# Editing a minibinder against a bacterial pyrophosphokinase

The target was bacterial 2-amino-4-hydroxy-6-hydroxymethyldihydropteridine pyrophosphokinase.

Target sequence: MTEAEYSCLDHVSGIISYIGIGSNLGNPVEMCLDAVRRIASVDGIALLRCSSLYRTEPFGLKNQDWFVNAVAEVRTSLSARKLLQTLMQIEREMGRVREIHWGPRVIDLDILLFGQEVIKEDDLVIPHPELHKRRFVLVPLNELASYAIHPAFGVSVKGLMQRLQDDSRVERISIT

Starting binder: MRRPRASQFEFMLEMLIEFADFLTPEERRAAVERLKPEDEYYREHRGGRSRRARRLLERFLAFL

Predicted structure:
């Protein structure tokens, strides 16, 4: 049977999207893992893979504060707008630091890529404007999708990582 | 059927201009080819490019 015949019989529909996940509060590893589980539980989202967790130590921090970042690869039947709304709801459910006006969230969830779409609407910007600028985005994304193409630049994730000007430390977290 | 919006075309151009110095000449030319169908669609269906879109396109083409 040809690939076309197989596609007609058993094609899985949906758009491949990459979701950036980050936390620097509480137990950031557990927060990132909880976010992945919540994403995977959404009707209309199928979690395909999740990257390793990565540690980024911000320059100038005095104590044990550090960031944890990961990327989730999903297939979704949701629109980009509905996906954003869903991610925002997960962020709200996981909470915020209530004592600080404009206080930091427990978890940050960002749409990095949504198929090959280029979208700019108020609070919905795809590809994410920081995608090509930050090691904490590109390192985990490159783990999953080194050959994925940035739809504006026509450059692979691997190619973006090779051109990156960010020298911040990003280290894979061993979970054993 | 999804149709490009003027703001999405301009956004693509803004990103390309910002990143242009990190693109090879071949990648810049390929970007122009990707922009052509979007540009043609606007000319045929929306009465032409906005002044901002025209300015942005001219800026990016200057990198070639």
């Amino acid at each position: 049977m040809t690939e076309a015949e197989y596609s007609c019989l058993d094609h899985v529909s949906g758009i491949i999207s990459y979701i950036g996940i980050g936390s620097n509060l509480g137990n950031p590893v557990e927060m990132c893992l909880d976010a992945v589980r919540r994403i995977a539980s959404v009707d209309g989202i199928a979690l395909l893979r999740c990257s390793s967790l990565y540690r980024t130590e911000p320059f100038g921090l005095k104590n044990q504060d550090w960031f944890v970042n990961a990327v989730a690869e999903v297939r979704t039947s949701l629109s980009a707008r509905k996906l954003l709304q869903t991610l925002m709801q997960i962020e709200r459910e996981m909470g915020r630091v209530r004592e600080i006006h404009w206080g930091p969230r427990v978890i940050d969830l960002d749409i990095l890529l949504f198929g090959q779409e280029v979208i700019k609407e108020d609070d919905l910007v795809i590809p994410h404007p920081e995608l090509h600028k930050r090691r904490f985005v590109l390192v985990p994304l490159n783990e999953l999708a080194s050959y994925a193409i940035h739809p504006a630049f026509g450059v692979s994730v691997k190619g973006l990582m090779q051109r990156l000007q960010d020298d911040s430390r990003v280290e894979r977290i061993s979970i054993t | 059927m999804r149709r490009p919006r003027a703001s999405q075309f301009e956004f693509m151009l803004e990103m390309l201009i910002e990143f242009a110095d990190f693109l090879t000449p071949e990648e810049r030319r390929a970007a122009v080819e990707r922009l052509k169908p979007e540009d043609e669609y606007y000319r045929e269906h929306r009465g032409g490019r906005s002044r901002r879109a025209r300015r942005l396109l001219e800026r990016f083409l200057a990198f070639l």

All structures and effects on binding described here were computed, and none was measured.

## Design 1: Gln8 to Trp

Gln8, in the binder's first helix, rested against target Val118 and Ile119. With Trp there, predicted affinity fell, so the starting design remained the running best. Trp kept Val118 but lost Ile119 and found no new partner, suggesting that its large ring fitted this spot poorly.

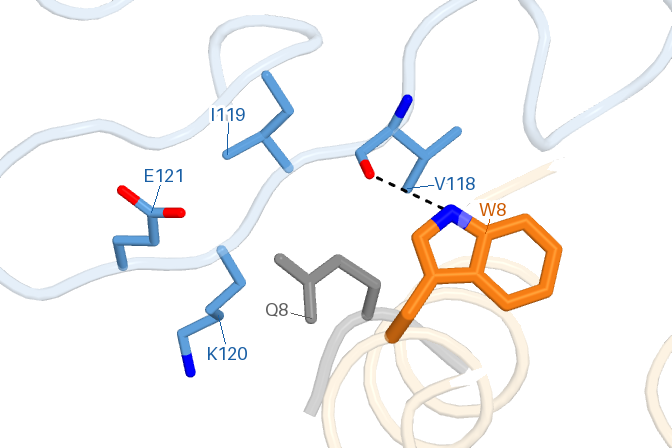
Gln8 to Trp near target Val118, Ile119, Lys120 and Glu121, with the old side chain gray, the new one orange and target residues blue. Throughout, dashed lines are the polar contacts of just the one model drawn; the discussion ignores those that don't recur across predictions.

## Design 2: Leu16 to Phe, Glu27 to Pro

Binder Leu16 touched target Phe153, while Glu27, in the second helix, formed a salt bridge with target Arg163. The pair was predicted to impair binding severely and was dropped. No reliable bound structure emerged. Proline removes the charge and can disrupt a helix, but crowding by Phe16 could also have been responsible.

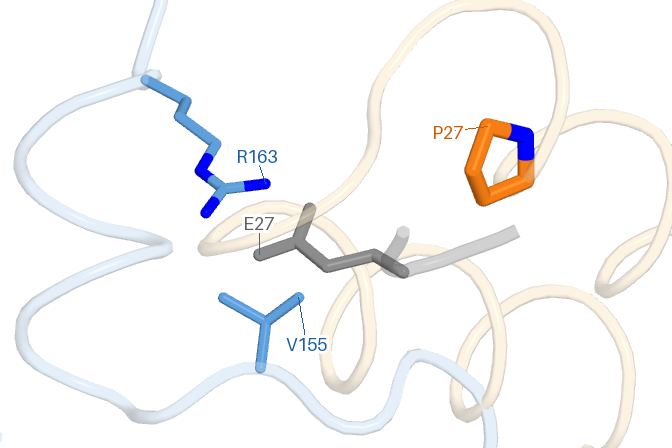
Glu27 to Pro, overlaid on the earlier design's pose, with target Val155 and Arg163.

## Design 3: Phe19 to Ser

Phe19, on the binder's first helix, nestled among target His132, Phe153 and Leu160. Predicted affinity fell sharply with Ser, and the edit was discarded. The binder could no longer be placed with confidence. A small polar side chain probably left this largely hydrophobic patch unfilled.

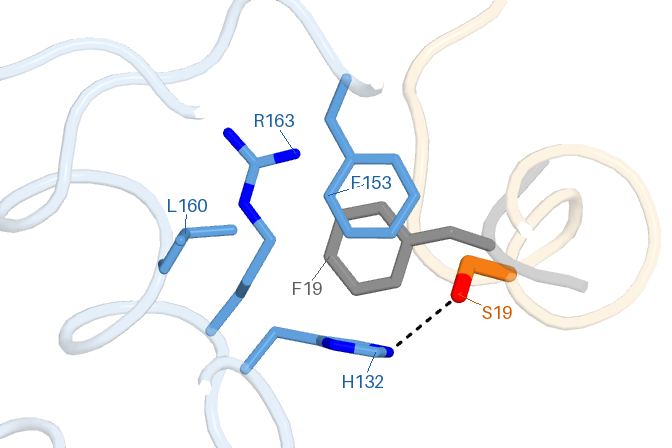
Phe19 to Ser beside target His132, Phe153, Leu160 and Arg163.

## Design 4: Phe19 to Tyr

The same binder ring, lying against target His132, Phe153 and Leu160, gained a hydroxyl. This was computed to be favorable and became the running best. Tyr touched the same three residues, so the contacts did not explain the gain. Together with the Ser result, it suggested that the site wanted an aromatic ring and had room for a polar tip.

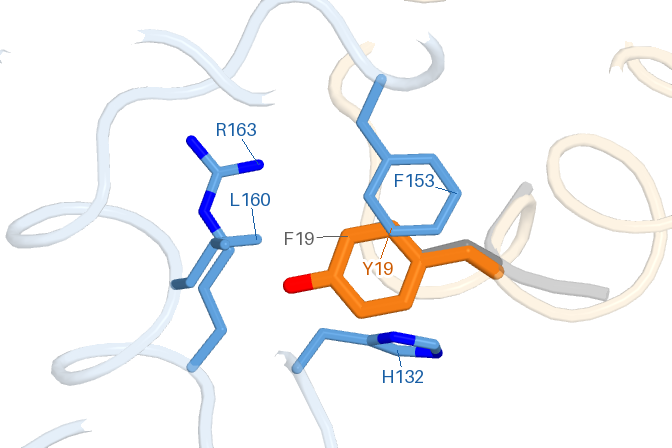
Phe19 to Tyr beside target His132, Phe153, Leu160 and Arg163.

## Design 5: Phe11 to Tyr, Met15 to Leu

In the binder's first helix, Phe11 lay across target Val118, Ile119, Lys120 and Val125, and Met15 met target Ala152 and Phe153. Predicted affinity rose, and both edits joined Tyr19 in the running best.

Tyr11 kept all its partners except Ile119 and added a hydrogen bond to the backbone of target Pro127. Leu15 retained both of methionine's contacts. Elsewhere, binder Glu18 gained a hydrogen bond to target His132, and binder Gln8 lost touch with target Ile119. The new hydrogen bonds may have helped, as may leucine's lower flexibility, but neither edit was tested alone.

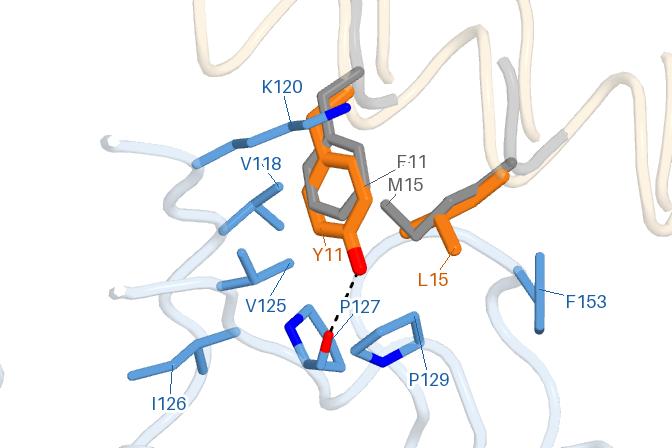
Phe11 to Tyr and Met15 to Leu, with target Val118, Lys120, Val125, Ile126, Pro127, Pro129 and Phe153.

## Design 6: Leu15 to Phe, Phe22 to Trp

Binder Leu15 sat against target Ala152 and Phe153. Phe22, further along the same helix, touched target Gln165 and hydrogen-bonded through its own backbone to target Arg163. Enlarging both was computed to be strongly unfavorable, and neither edit was kept. The complex had no dependable arrangement. Either larger ring might have kept the helix from seating.

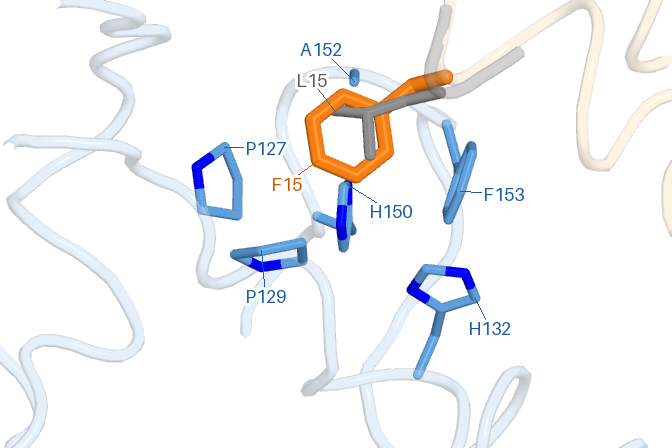
Leu15 to Phe among target Pro127, Pro129, His132, His150, Ala152 and Phe153.

## Design 7: Gln8 to Ala, Glu40 to Arg, Glu44 to Arg

Binder Gln8 now touched only target Val118, and Glu40 and Glu44, in the second helix, made no lasting contact with the target. The three edits were predicted to improve binding and were carried into the running best.

Ala8 still reached Val118, and neither arginine engaged the target, so the contacts offered no clear explanation. Alanine favors helices and may have suited the spot better than a long side chain. The two charge reversals could also have acted indirectly.

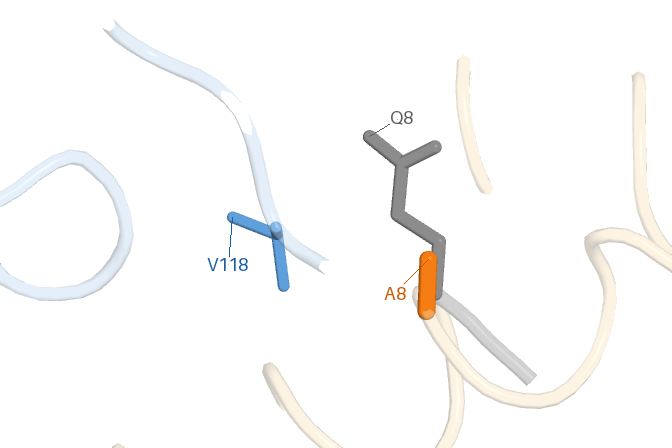
Gln8 to Ala next to target Val118.

## Design 8: Arg3 to Pro, Phe22 to Ile, Pro37 to Leu

Of these binder residues, only Phe22 engaged the target, at Arg163 and Gln165. Arg3 lay in a loop and Pro37 in the second helix. Predicted affinity fell, leaving Design 7 as the running best. Ile22 leaned on Arg163, but the backbone hydrogen bond and the Gln165 contact were gone. Pro3 and Leu37 remained uninvolved, making Ile22 the likeliest cause, though an unproven one.

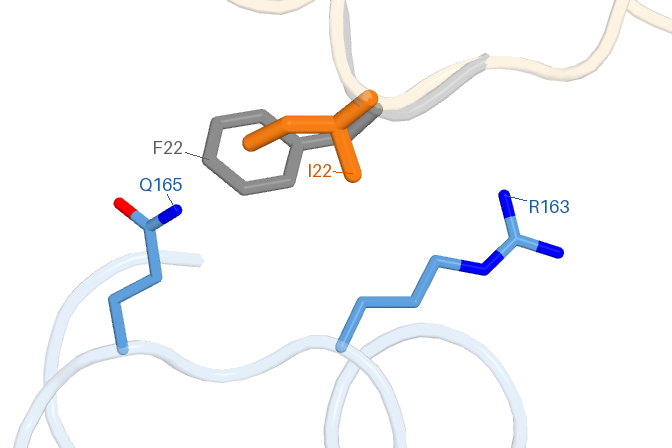
Phe22 to Ile with target Arg163 and Gln165.

## Design 9: Phe22 to Ile, Gly47 to Pro

Binder Phe22, with its links to target Arg163 and Gln165, was replaced alongside Gly47, a loop residue with no regular target partner. The combination was computed to be unfavorable and was set aside. Ile22 again merely rested on Arg163, and Pro47 stayed off the interface. A new salt bridge from binder Arg5 to target Glu121 did not make up the difference. Two declines sharing Ile22 pointed toward that edit, perhaps because its branched side chain disturbed the backbone hydrogen bond.

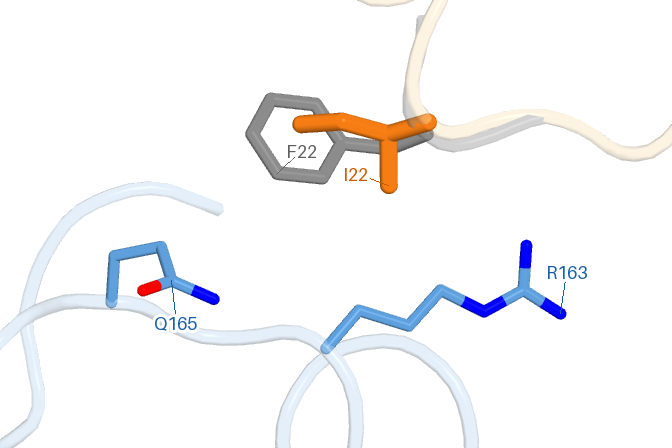
Phe22 to Ile beside target Arg163 and Gln165.

## Design 10: Met12 to Leu, Leu16 to Arg, Glu27 to Phe

On the binder's first helix, Met12 contacted target Val118 and Ala152, and Leu16 contacted target Phe153. Binder Glu27 paired with target Arg163. Predicted affinity fell steeply, and the running best stood. No trustworthy binding mode was found. Putting a charge into a hydrophobic contact and removing a salt bridge were both plausible causes, and Leu12 could not be cleared either.

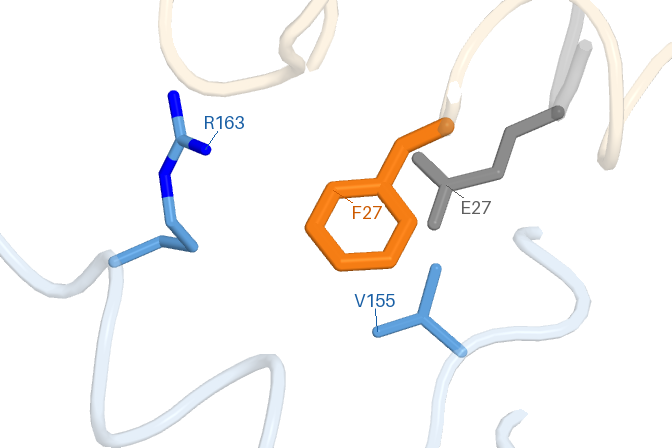
Glu27 to Phe near target Val155 and Arg163.

## Design 11: Arg55 to Glu

Arg55, in the binder's third helix, had no persistent target contact. Reversing its charge left predicted affinity essentially unchanged, and the edit was not adopted. Glu55 was equally uninvolved, as expected for a position away from the interface.

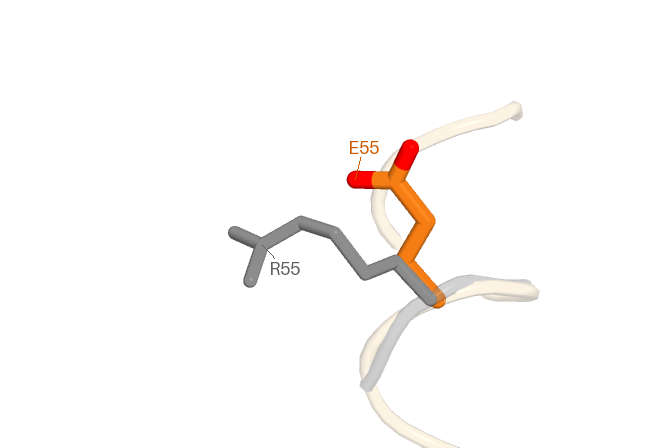
Arg55 to Glu, with no target residue near enough to draw.

## Design 12: Phe22 to His

Binder Phe22 supplied a side-chain contact with target Gln165 and a backbone hydrogen bond to target Arg163. His was computed to be about neutral, so Phe stayed. His22 preserved the hydrogen bond while giving up Gln165. Since both Ile designs had lost that bond too, it probably mattered more than the Gln165 contact.

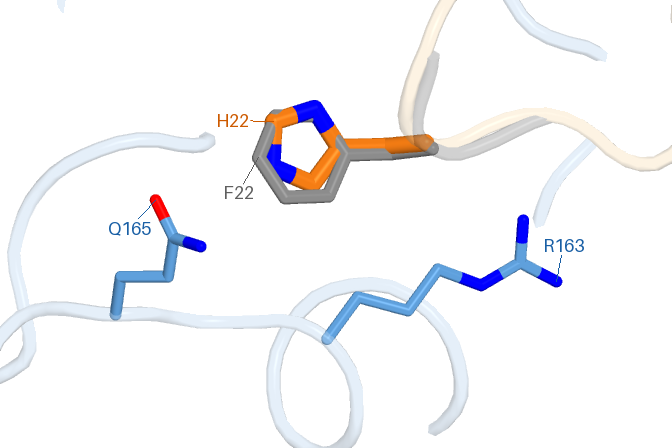
Phe22 to His with target Arg163 and Gln165.

## Design 13: Lys36 to Arg

Lys36 sat in the binder's second helix without a consistent target partner. The swap was predicted to make little difference to binding and was not retained. Arg36 kept the positive charge and likewise formed no stable contact.

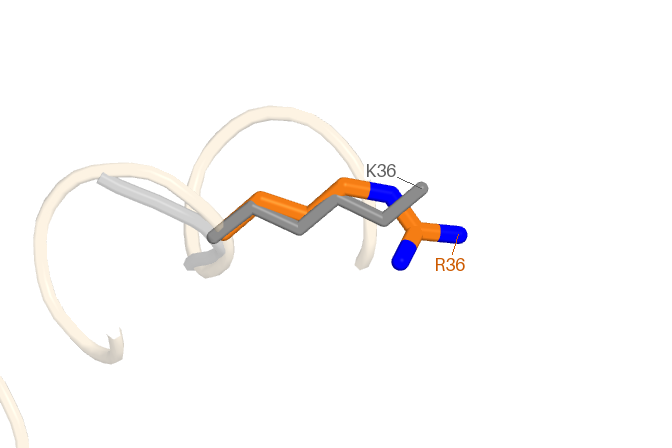
Lys36 to Arg, with no target residue within drawing range.

## Design 14: Met12 to Gln, Glu27 to Asp, Arg34 to Phe

Binder Met12 touched target Val118 and Ala152, and binder Glu27 paired with target Arg163. Arg34, in the binder's second helix, hydrogen-bonded to the backbone of target Pro151, Ala152 and Phe153. The set was predicted to impair binding greatly and was rejected.

Gln12 lost Val118 but stayed against Ala152 and hydrogen-bonded to its backbone. Asp27 kept the salt bridge, while Phe34 only grazed Pro151. Arginine can donate hydrogen bonds to several backbone carbonyls and phenylalanine's ring cannot, so this loss was a likely contributor, though it was not isolated.

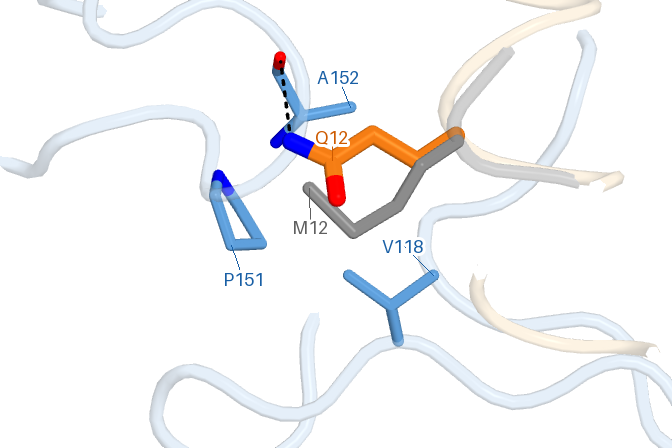
Met12 to Gln near target Val118, Pro151 and Ala152.

## Design 15: Met12 to Trp, Phe22 to Tyr, Arg34 to Leu

Binder Met12 spanned target Val118 and Ala152, Phe22 met target Arg163 and Gln165, and Arg34 held the backbone of the target's Pro151 to Phe153 loop. Predicted affinity fell, and the running best was unchanged.

Trp12 kept both partners and added a hydrogen bond to the Ala152 backbone, and Tyr22 preserved phenylalanine's interactions. Leu34, however, only brushed target Pro151 and Gly154, and binder Glu14 lost its salt bridge to target Lys120. Those polar losses probably outweighed the new bond.

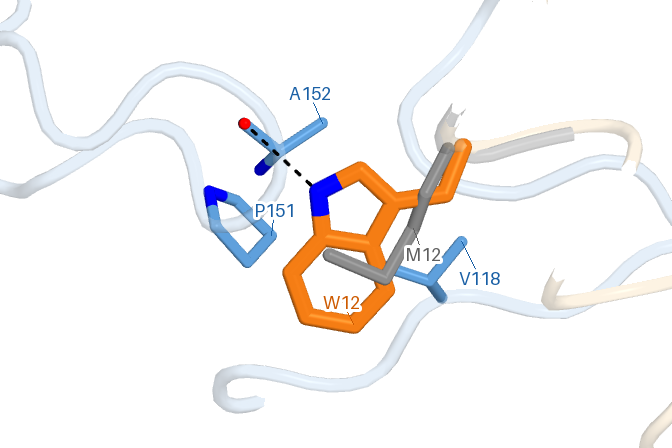
Met12 to Trp near target Val118, Pro151 and Ala152.

## Design 16: Ala31 to Phe

Ala31, in the binder's second helix, made only glancing contact with target Ala152. Phe was computed to be highly unfavorable and was not kept. Its ring reached target Phe153, but binder Arg34 lost its hydrogen bonds to target Ala152 and Phe153, and binder Met12 lost target Val118. The added bulk apparently wedged the surfaces apart, trading established contacts for a new one.

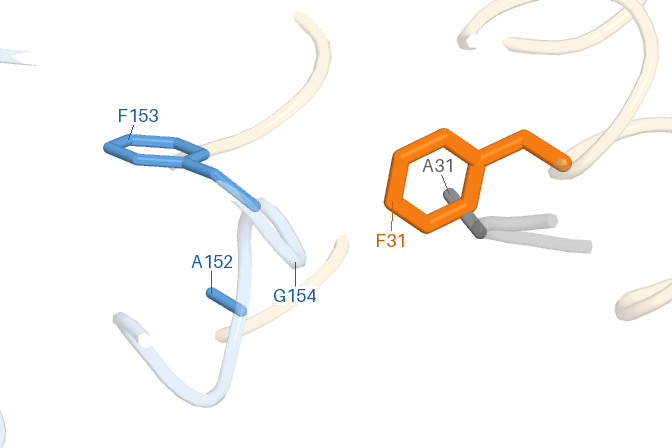
Ala31 to Phe beside target Ala152, Phe153 and Gly154.

## The resulting binder

Design 7 was the best overall, with a confidently modelled interface and predicted binding far better than at the start. It carried Gln8 to Ala, Phe11 to Tyr, Met15 to Leu, Phe19 to Tyr, Glu40 to Arg and Glu44 to Arg.

Final sequence: MRRPRASAFEYMLELLIEYADFLTPEERRAAVERLKPEDRYYRRHRGGRSRRARRLLERFLAFL

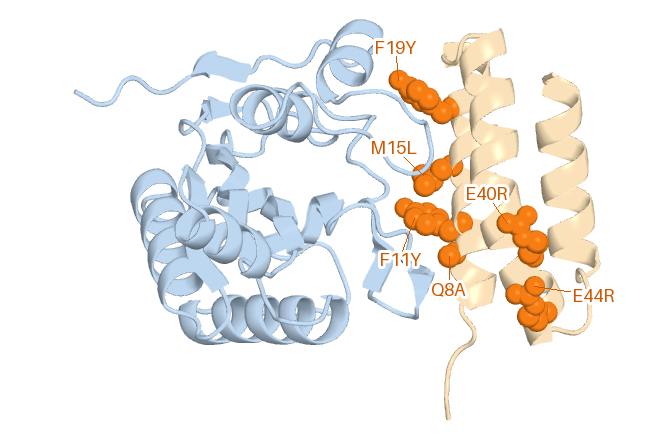
The final complex, with the target pale blue, the binder pale orange and side chains that differ from the start as orange spheres.

## What this target wants from a binder

The predictions favored a hydrophobic face on the binder's first helix, with Met12, Leu15 and Leu16 covering target Val118, Ala152 and Phe153. Position 19 called for an aromatic ring against target His132, Phe153 and Leu160, preferably Tyr. Tyr11, bonded to the target Pro127 backbone, and a small Ala8 also featured, although each arrived with other edits. Position 22 accepted Phe or His, both of which preserved the backbone bond to target Arg163.

Polar contacts framed that face in the model. Binder Ser7 and Glu14 engaged target Lys120, binder Glu18 met target His132 and Lys133, and binder Glu27 paired with target Arg163. Binder Arg34 gripped the target's Pro151 to Phe153 backbone, and both designs replacing it fared worse.

The predictions argued against bulky rings at binder positions 8 and 31 and against Ser at 19. Less certainly, because the edits came in groups, they disfavored Ile22, hydrophobic replacements for Arg34, Phe15 with Trp22, and changing Leu16 while removing the charge at 27. Single edits away from the interface, at 36 and 55, offered no predicted gain.